# Mutations in a minibinder against a Microbacterium alanine racemase domain

Target sequence: MTTDSSAAGIRLLHLSAAQNERLRRACAGDAEAAASFDTELVREPVRLLVEVISTKSVPAGSGVSYGHTYVTTTETVLARVAIGYGHGLPRKAGNRASVTWRATGQMPVRLPIVGRVAMDEFVVDVGSTPVAAGDRVVVFGDAANGEIPLEQWAASIGEPPVAVAACFDARTRRVISA

Starting minibinder sequence: MSIYEKKLEAMLKILEELAKEYEDDKKLAGMLIYAIHVARMRLENIKSGAEDAEEFYKKFLKDFKRLMEAVKERQ

Modelled complex:
């Protein structure tokens, strides 16, 4: 059996070759590369695409993730997304950050990350948006596509953009463009 | 800006103030934080045209009333 990523949830980090190199140098302690990574995001955005595992309709007052400190305020649909803090997704994203979803030919929809980020997944309150298992959400991406740019996403959790991008381990596949 | 969008923004401001006031009440604070985060994102969708303001307002008004009752129980 080959070690094919198709047997696990899709996690893709799209970035230019230049941004990938800046990130490598930033991780090696190059402060100028770290600053350049952040300033170049306008021209050279970084996109994180992740697969939706499943959806579930829940009544009002349903606990979200472990610990049950956070509960739904209304009947809603919750989606599980295949990335968690074990992959490098910042724990601070819970109740602070959001993702973007789009049906073909439709306006993009922002969907809130809710509750605590788990080791291998996080939860999104999709409401009445017709998200389905196997769909992809954009965690942070290209503002030209109506997606949440990494600088805005990172700001929502109080982190520099380069610090967020540096966190993902090898289970997130880098897709490098020229 | 629609009247429903203005009403949603006013409701959100009230919830944000309550979340500060009741930050030490973990259960109520958790309910408020959840509702605020959901409402902020739905309001962004309304502003972009991806969601209907009146439809969401009617749903959220029910949630808002439940949250106000929970606050009232602490007084």
């Amino acid at each position: 059996m080959t070690t094919d990523s198709s047997a696990a949830g899709i996690r893709l980090l799209h970035l230019s070759a230049a941004q990938n190199e800046r990130l490598r140098r930033a991780c090696a302690g190059d402060a100028e590369a770290a600053a350049s990574f952040d300033t170049e995001l306008v021209r050279e955005p970084v996109r994180l695409l992740v697969e939706v595992i499943s959806t579930k309709s829940v009544p009002a007052g349903s606990g979200v993730s472990y610990g049950h400190t956070y509960v739904t305020t209304t009947e809603t649909v919750l989606a599980r997304v295949a990335i968690g803090y074990g992959h490098g997704l910042p724990r601070k994203a819970g109740n602070r950050a959001s993702v973007t979803w789009r049906a073909t030919g439709q306006m993009p929809v922002r969907l809130p990350i809710v509750g605590r980020v788990a080791m291998d997944e996080f939860v999104v309150d999709v409401g009445s948006t017709p998200v389905a298992a196997g769909d992809r959400v954009v965690v942070f991406g290209d503002a030209a596509n109506g997606e949440i740019p990494l600088e805005q996403w990172a700001a929502s959790i109080g982190e520099p953009p380069v610090a967020v991008a540096a966190c993902f381990d090898a289970r997130t596949r880098r897709v490098i463009s020229a | 800006m629609s009247i429903y969008e203005k009403k949603l923004e006013a409701m959100l401001k009230i919830l944000e103030e309550l979340a500060k006031e009741y930050e030490d009440d973990k259960k109520l604070a958790g309910m408020l934080i959840y509702a605020i985060h959901v409402a902020r994102m739905r309001l962004e969708n309304i502003k972009s045209g991806a969601e209907d303001a009146e439809e969401f307002y009617k749903k959220f008004l029910k949630d808002f009333k439940r949250l106000m009752e929970a606050v009232k129980e602490r007084q």

The target is an alanine racemase C-terminal domain-containing protein from Microbacterium, possibly a single domain of it, and the binder has 75 residues. All structures and binding outcomes here are computed, not measured.

The site combines strand residues of the target, including R96 to S98, V109 to P112 and D125, with loops that carry V64, T69 to T74, N95, I113 and V114. Helix 2 of the binder lies across this surface from I33 to N45, while D63 and R66 on helix 3 reach target T73. Each variant is made from the current lead, the best design up to that point, and compared with it. All mutations are in the binder.

## Y34F+H37K

Binder Y34 sits among target V64, V71, T72 and V114 and hydrogen bonds to D125. Binder H37 lies against target N95, R96, A97 and P112 and hydrogen bonds to the backbone of A97 and I113. There is reason to expect that Y34F+H37K makes binding much weaker.

The variant cannot be placed reliably on the target. Phenylalanine lacks the tyrosine hydroxyl, and lysine replaces a compact ring with a flexible, charged chain. Either could disrupt the hydrogen bonding, and their effects cannot be separated.

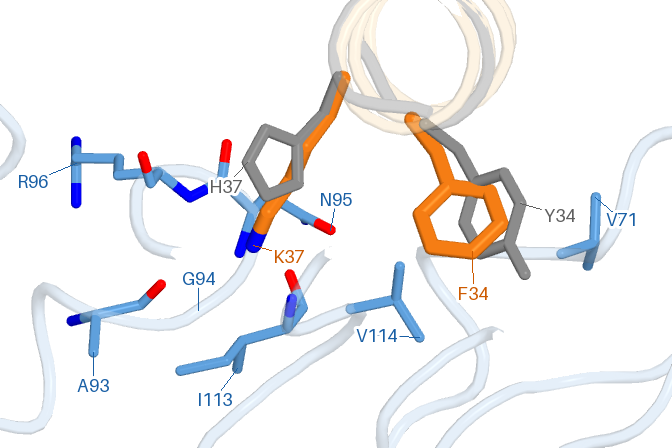
Y34F+H37K laid onto the earlier design's pose near target V71, N95, R96, I113 and V114, with old side chains gray, new ones orange and target residues blue. Dashes in these pictures mark polar contacts in a single prediction; some don't hold up in repeat predictions, and the text doesn't count them.

## N45R+K59I

Binder N45 rests against target V109 and R110 and hydrogen bonds to the R110 backbone, while binder K59, on helix 3, has no lasting contact. In summary, N45R+K59I is a large predicted setback.

No dependable binding mode emerges. Arginine may be too long to keep the backbone bond, and it brings positive charge close to target R110, although K59I could also contribute.

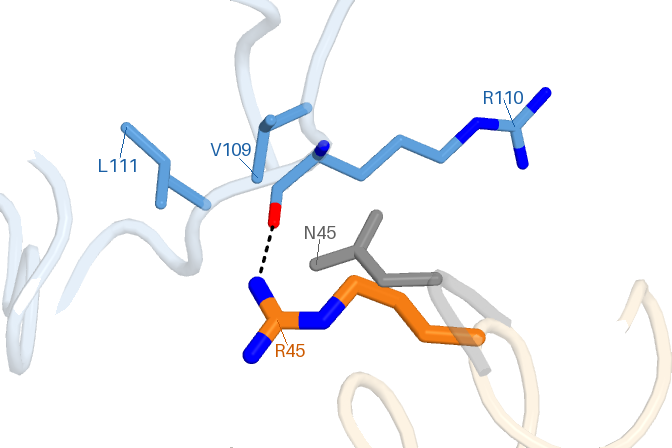
N45R with target V109, R110 and L111.

## Y34W

Tryptophan replaces the binder tyrosine that lies between target V64, V71, T72 and V114 and bonds to D125. Predicted binding by the Y34W variant trails far behind that of the current lead.

W34 keeps those partners, including a hydrogen bond to D125, and adds target Y70 and L78. Binder M31 gains contact with target T73, and binder R42 trades its bond to the target D125 backbone for one to T129. These contacts do not explain the loss, though the larger ring may fit only with strain.

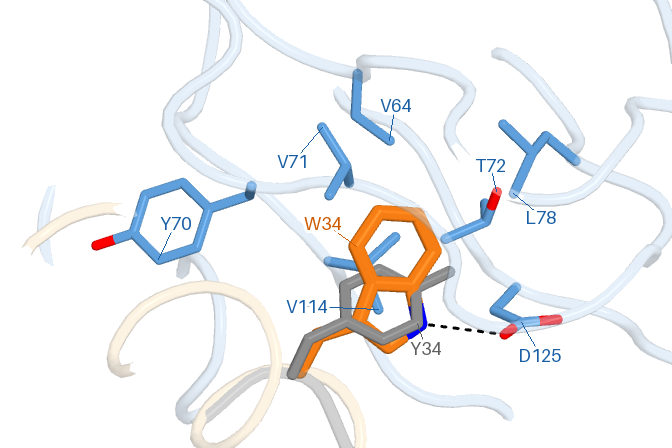
Y34W among target V64, Y70, V71, T72, L78, V114 and D125.

## D63E

Binder D63, on helix 3, touches target T73 and T74 and hydrogen bonds to T73. In short, the prediction for D63E is likely no change in binding.

E63 makes the same contacts, suggesting that this part of the interface has room for an extra methylene. The mutation is not carried forward.

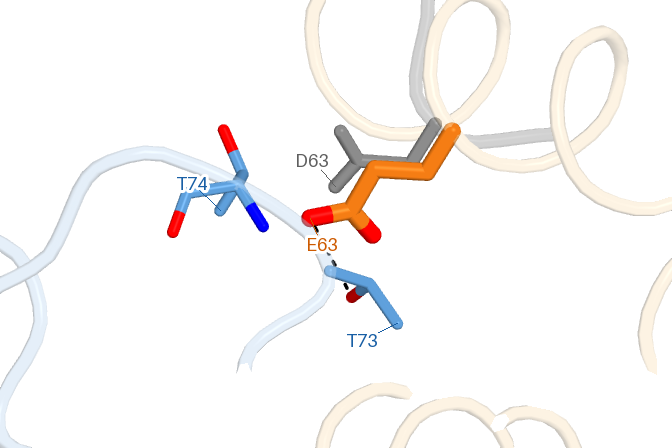
D63E beside target T73 and T74.

## H37Y+K59Y

Tyrosines replace binder H37, which bonds to the backbone of target A97 and I113, and binder K59, which has no regular target partner. Given H37Y+K59Y, the variant is expected to fall far short of the current lead in binding.

Its position on the target is uncertain. A tyrosine at 37 is plausibly too large to meet the backbone groups that histidine reaches, but a role for K59Y is not excluded.

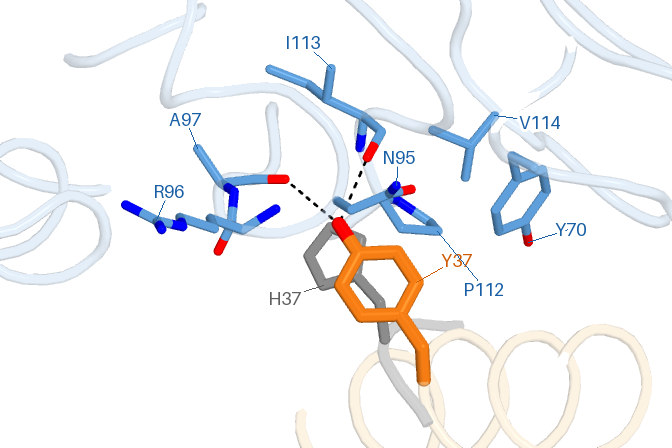
H37Y with target Y70, N95 to A97 and P112 to V114.

## I33Y

Binder I33, on helix 2, leans against target Y70 and N95. There is reason to expect that I33Y weakens binding greatly.

Y33 holds no consistent contact with the target. The compact, branched isoleucine appears to suit a space that a long, rigid aromatic side chain cannot use.

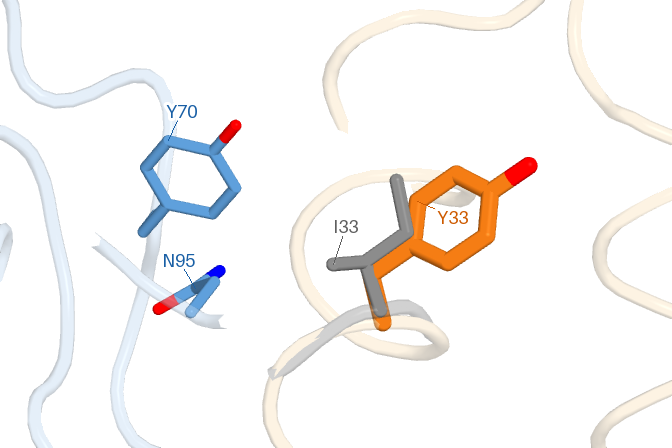
I33Y beside target Y70 and N95.

## K26P+I33M

Binder K26 only grazes target T69, whereas binder I33 contacts target Y70 and N95. Taken together, K26P+I33M amounts to a major setback in modelled binding.

Neither new residue keeps a stable contact. As with tyrosine, methionine may lack the shape needed at 33, but proline could also disturb helix 2, so the cause remains open.

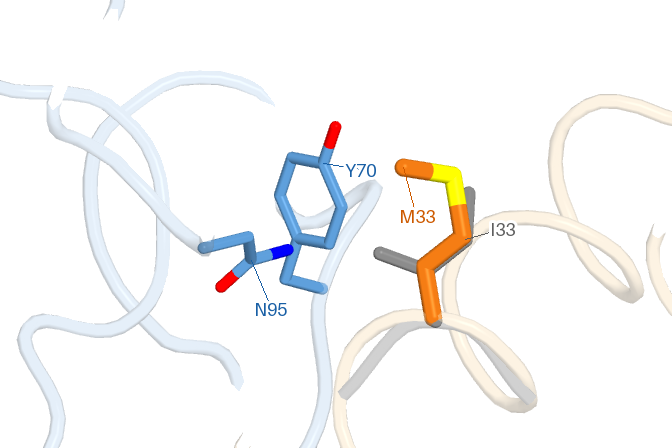
I33M with target Y70 and N95.

## R42H

Binder R42 extends from helix 2 to hydrogen bond with the backbone of target D125 and V126. Computed binding by the R42H variant resembles that of the current lead.

H42 has no persistent target partner, and binder D63 loses its hydrogen bond to target T73. These bonds seem to add little, perhaps because water can satisfy the same groups. R42H is not kept.

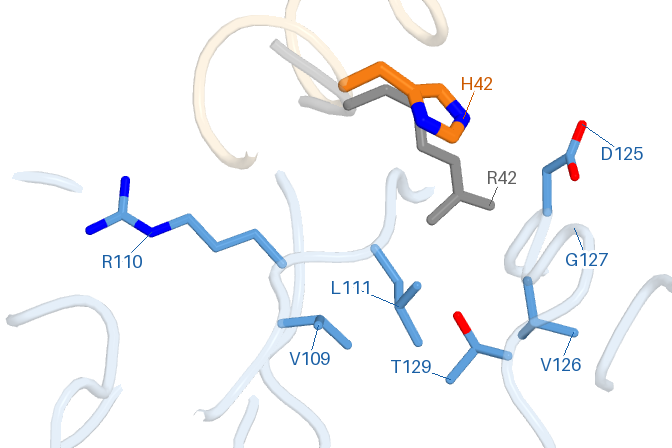
R42H near target V109 to L111, D125 to G127 and T129.

## Y34N

Asparagine replaces the binder ring that contacts target V64, V71, T72, V114 and D125. Briefly, Y34N is predicted to give much worse binding.

N34 instead touches target Y70 and bonds to the T69 backbone. Binder V38 shifts from target D125 to Y70, and binder I33 loses target Y70 and N95. A short polar side chain probably cannot fill the valine-lined pocket, and the neighboring packing changes with it.

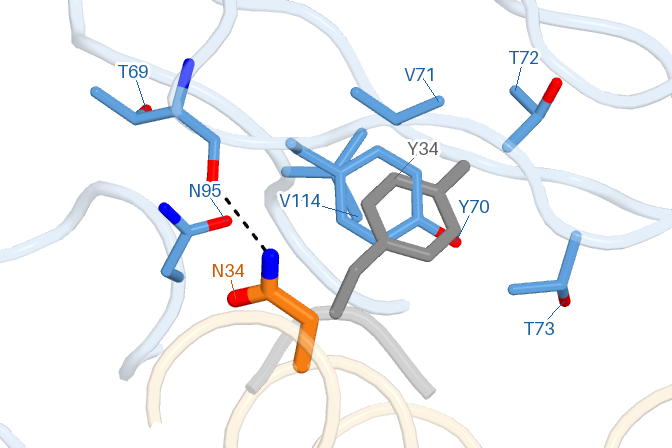
Y34N with target T69 to T73, N95 and V114.

## G30F+Y34I

Binder G30 lightly brushes target T69 and Y70, one helical turn from binder Y34 and its bond to target D125. With G30F+Y34I, the variant is expected to bind far less well than the current lead.

No well-defined complex is predicted. Isoleucine is hydrophobic but has neither the reach nor the hydroxyl of tyrosine, and phenylalanine adds bulk where the helix passes close to the target. Either change could be responsible.

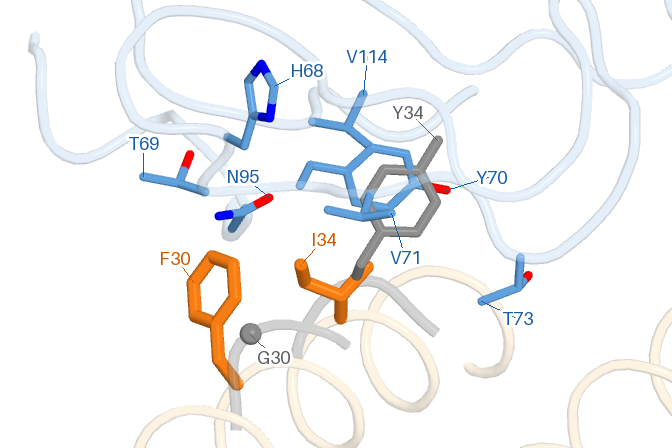
G30F+Y34I near target H68 to V71, T73, N95 and V114.

## N45V

Binder N45 contacts target V109 and R110, with a hydrogen bond to the backbone of the latter. There are grounds to expect that N45V makes binding much weaker.

The variant finds no reliable placement. Valine is close to asparagine in size, but its side chain cannot hydrogen bond, which suggests that the link to the target strand matters. The same loss could underlie the N45R+K59I result.

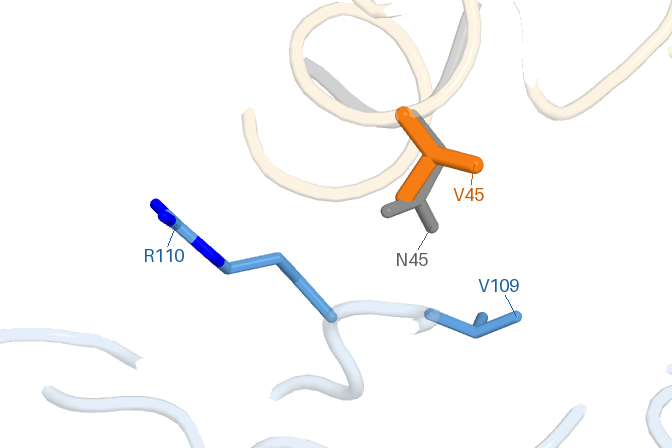
N45V laid onto the earlier design's pose, beside target V109 and R110.

## M41A

Binder M41, midway along the contact face of helix 2, lies against target S98 and P112. In summary, M41A is a predicted improvement, and this variant becomes the current lead.

A41 touches only target P112. Binder E44 now rests against target R110 in place of forming a salt bridge, and binder R42 loses its bonds to the backbone of target D125 and V126. The contacts alone do not explain the gain. Alanine favors helices, and removing the bulk of methionine may let this one seat more comfortably.

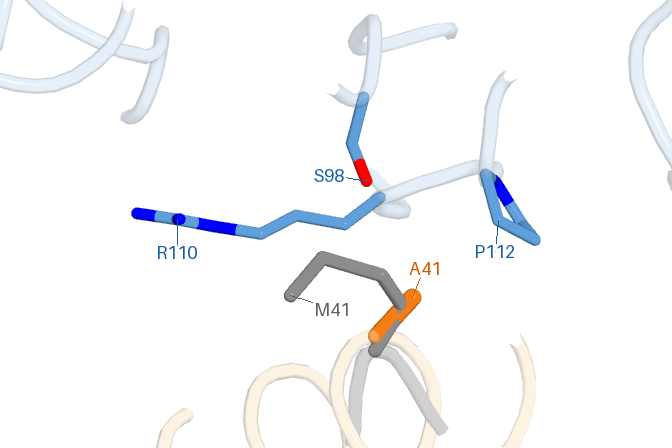
M41A with target S98, R110 and P112.

## Y34R

In the M41A lead, binder Y34 still occupies the pocket formed by target V64, V71, T72, V114 and D125. Modelled binding by the Y34R variant trails that of the current lead.

R34 does not pair with the acidic target D125. It lies along target T69, Y70 and N95 and bonds to the T69 backbone. Binder I33 loses its contacts, and binder H37 loses a bond that it makes to the target N95 backbone in this lead. Binder V38 gains target Y70 and binder E44 regains its salt bridge, apparently too little to offset the vacated pocket.

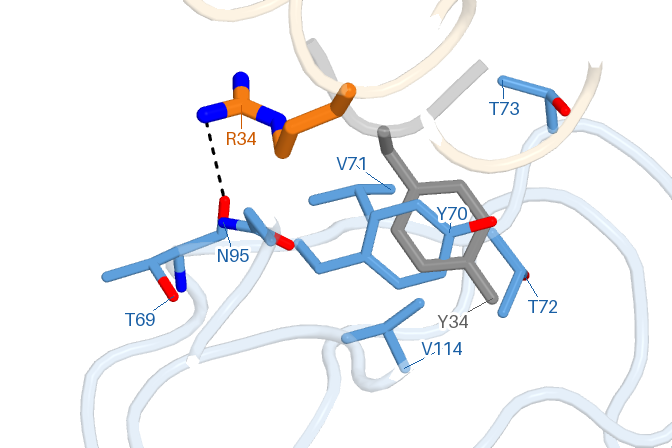
Y34R near target T69 to T73, N95 and V114.

## S48P

Binder S48, late in helix 2, makes only glancing contact with target M107. In short, the prediction for S48P is likely worse binding.

P48 has no lasting contact, and binder D63 loses target T74, although binder R42 and E44 gain salt bridges to target D125 and R110, respectively. Proline lacks a backbone amide hydrogen and may distort the helical turn that holds binder N45.

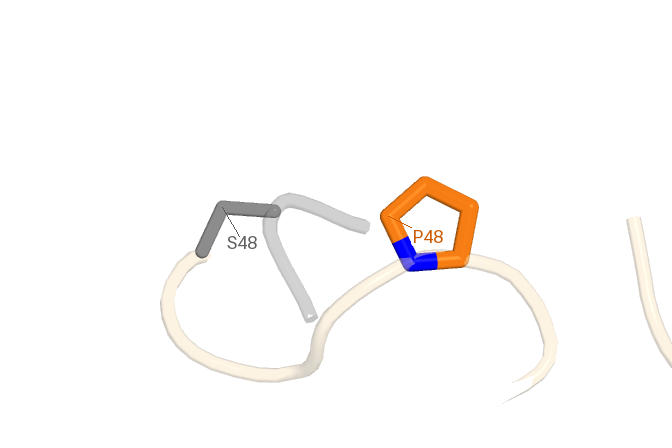
S48P with the old binder laid onto the new pose and no target residue close enough to draw.

## H37Q+A50V

In the current lead, binder H37 bonds to the backbone of target N95, A97 and I113 and also touches R96 and P112. Binder A50, in the loop after helix 2, skims target M107, P108 and V109. Given H37Q+A50V, the variant is expected to surpass the current lead in binding, and both mutations are carried forward with M41A.

Q37 keeps the bonds to target A97 and I113 and still lies against N95, R96 and P112. V50 settles against target V109, while binder V38 loses target P112. Glutamine, like histidine, can both donate and accept hydrogen bonds at moderate reach, and valine adds nonpolar contact. The gain could come from either or both.

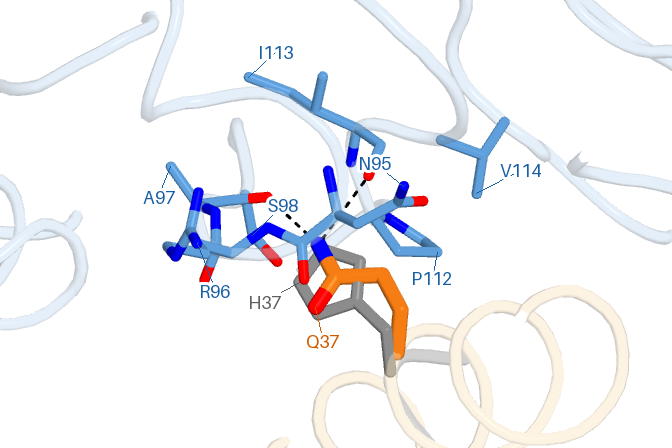
H37Q among target N95 to S98 and P112 to V114.

## G30F+V38L

Binder G30 is in marginal contact with target T69 and Y70, and binder V38 sits against target D125. There is reason to expect that G30F+V38L makes binding far weaker.

F30 lies against target T69 and Y70, and binder Y34 gains target T73, but L38 only brushes target T73, P112 and D125. Added bulk on both sides of binder Y34 may hinder seating of the helix. Both variants containing G30F fare poorly, yet neither isolates it.

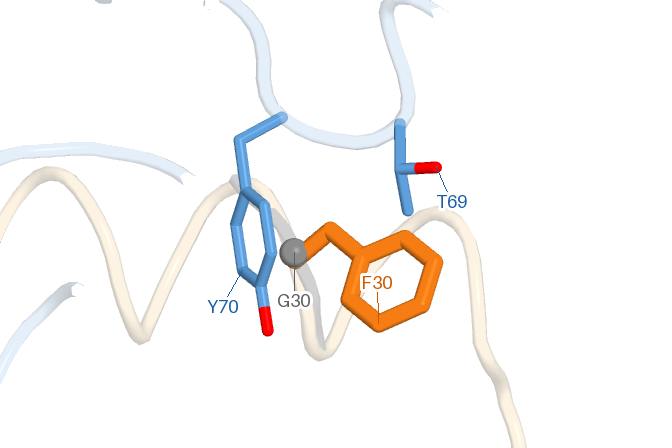
G30F beside target T69 and Y70.

## E69K

Binder E69, on helix 3, has no sustained contact with the target. Overall, E69K is a neutral change in predicted binding.

K69 likewise finds no partner, so the charge reversal is probably too remote to matter. It is not retained.

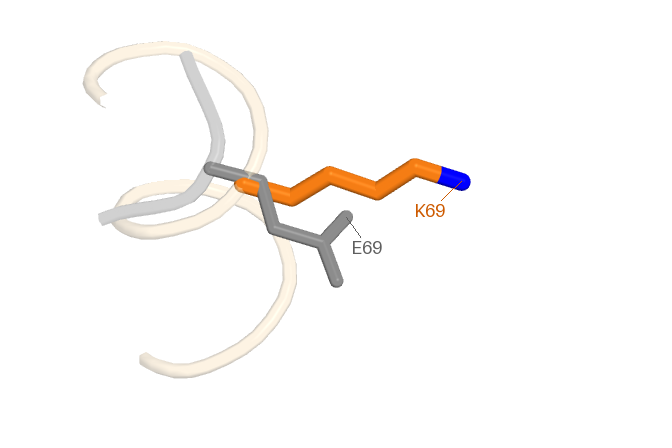
E69K, with no target residue near enough to be drawn.

## The final design: H37Q+M41A+A50V

The best design overall carries H37Q+M41A+A50V. It is predicted to bind far better than the starting design, and its interface is modelled with confidence.

Final sequence: MSIYEKKLEAMLKILEELAKEYEDDKKLAGMLIYAIQVARARLENIKSGVEDAEEFYKKFLKDFKRLMEAVKERQ

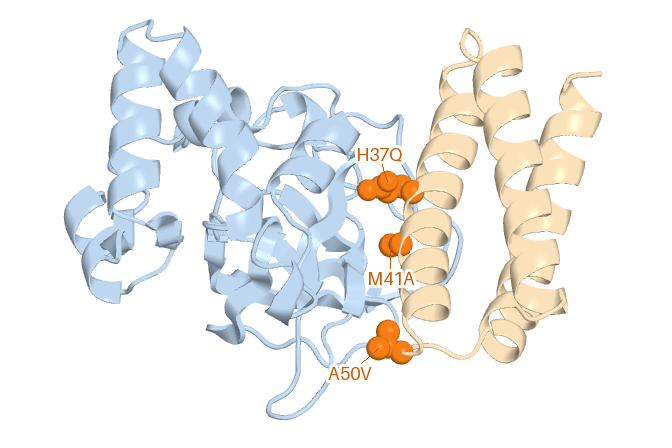
The whole final complex, with the target pale blue, the binder pale orange and the side chains that differ from the start as orange spheres.

## What the predictions favor

The predictions favor a helix anchored through binder positions 33, 34, 37 and 45. Tyrosine at 34 supplies a ring for target V64, V71 and V114 and a hydroxyl for D125, and it outperforms tryptophan, asparagine and arginine. Isoleucine at 33 fits against target Y70 and N95. Positions 37 and 45 call for side chains that hydrogen bond to the target backbone: glutamine or histidine for A97 and I113, and asparagine for R110.

Between these anchors, alanine is preferred to methionine at binder position 41, facing target P112. Valine at 50 against target V109 is favored together with Q37. Binder positions 42, 63 and 69 tolerate the substitutions tried.

The predictions argue against tyrosine at 33, valine at 45 and proline within helix 2. Less directly, paired mutations also warn against added bulk at 30 and 38, lysine or tyrosine at 37, and arginine at 45. At this site, a close fit of the anchors appears to matter more to predicted binding than extra contacts or salt bridges.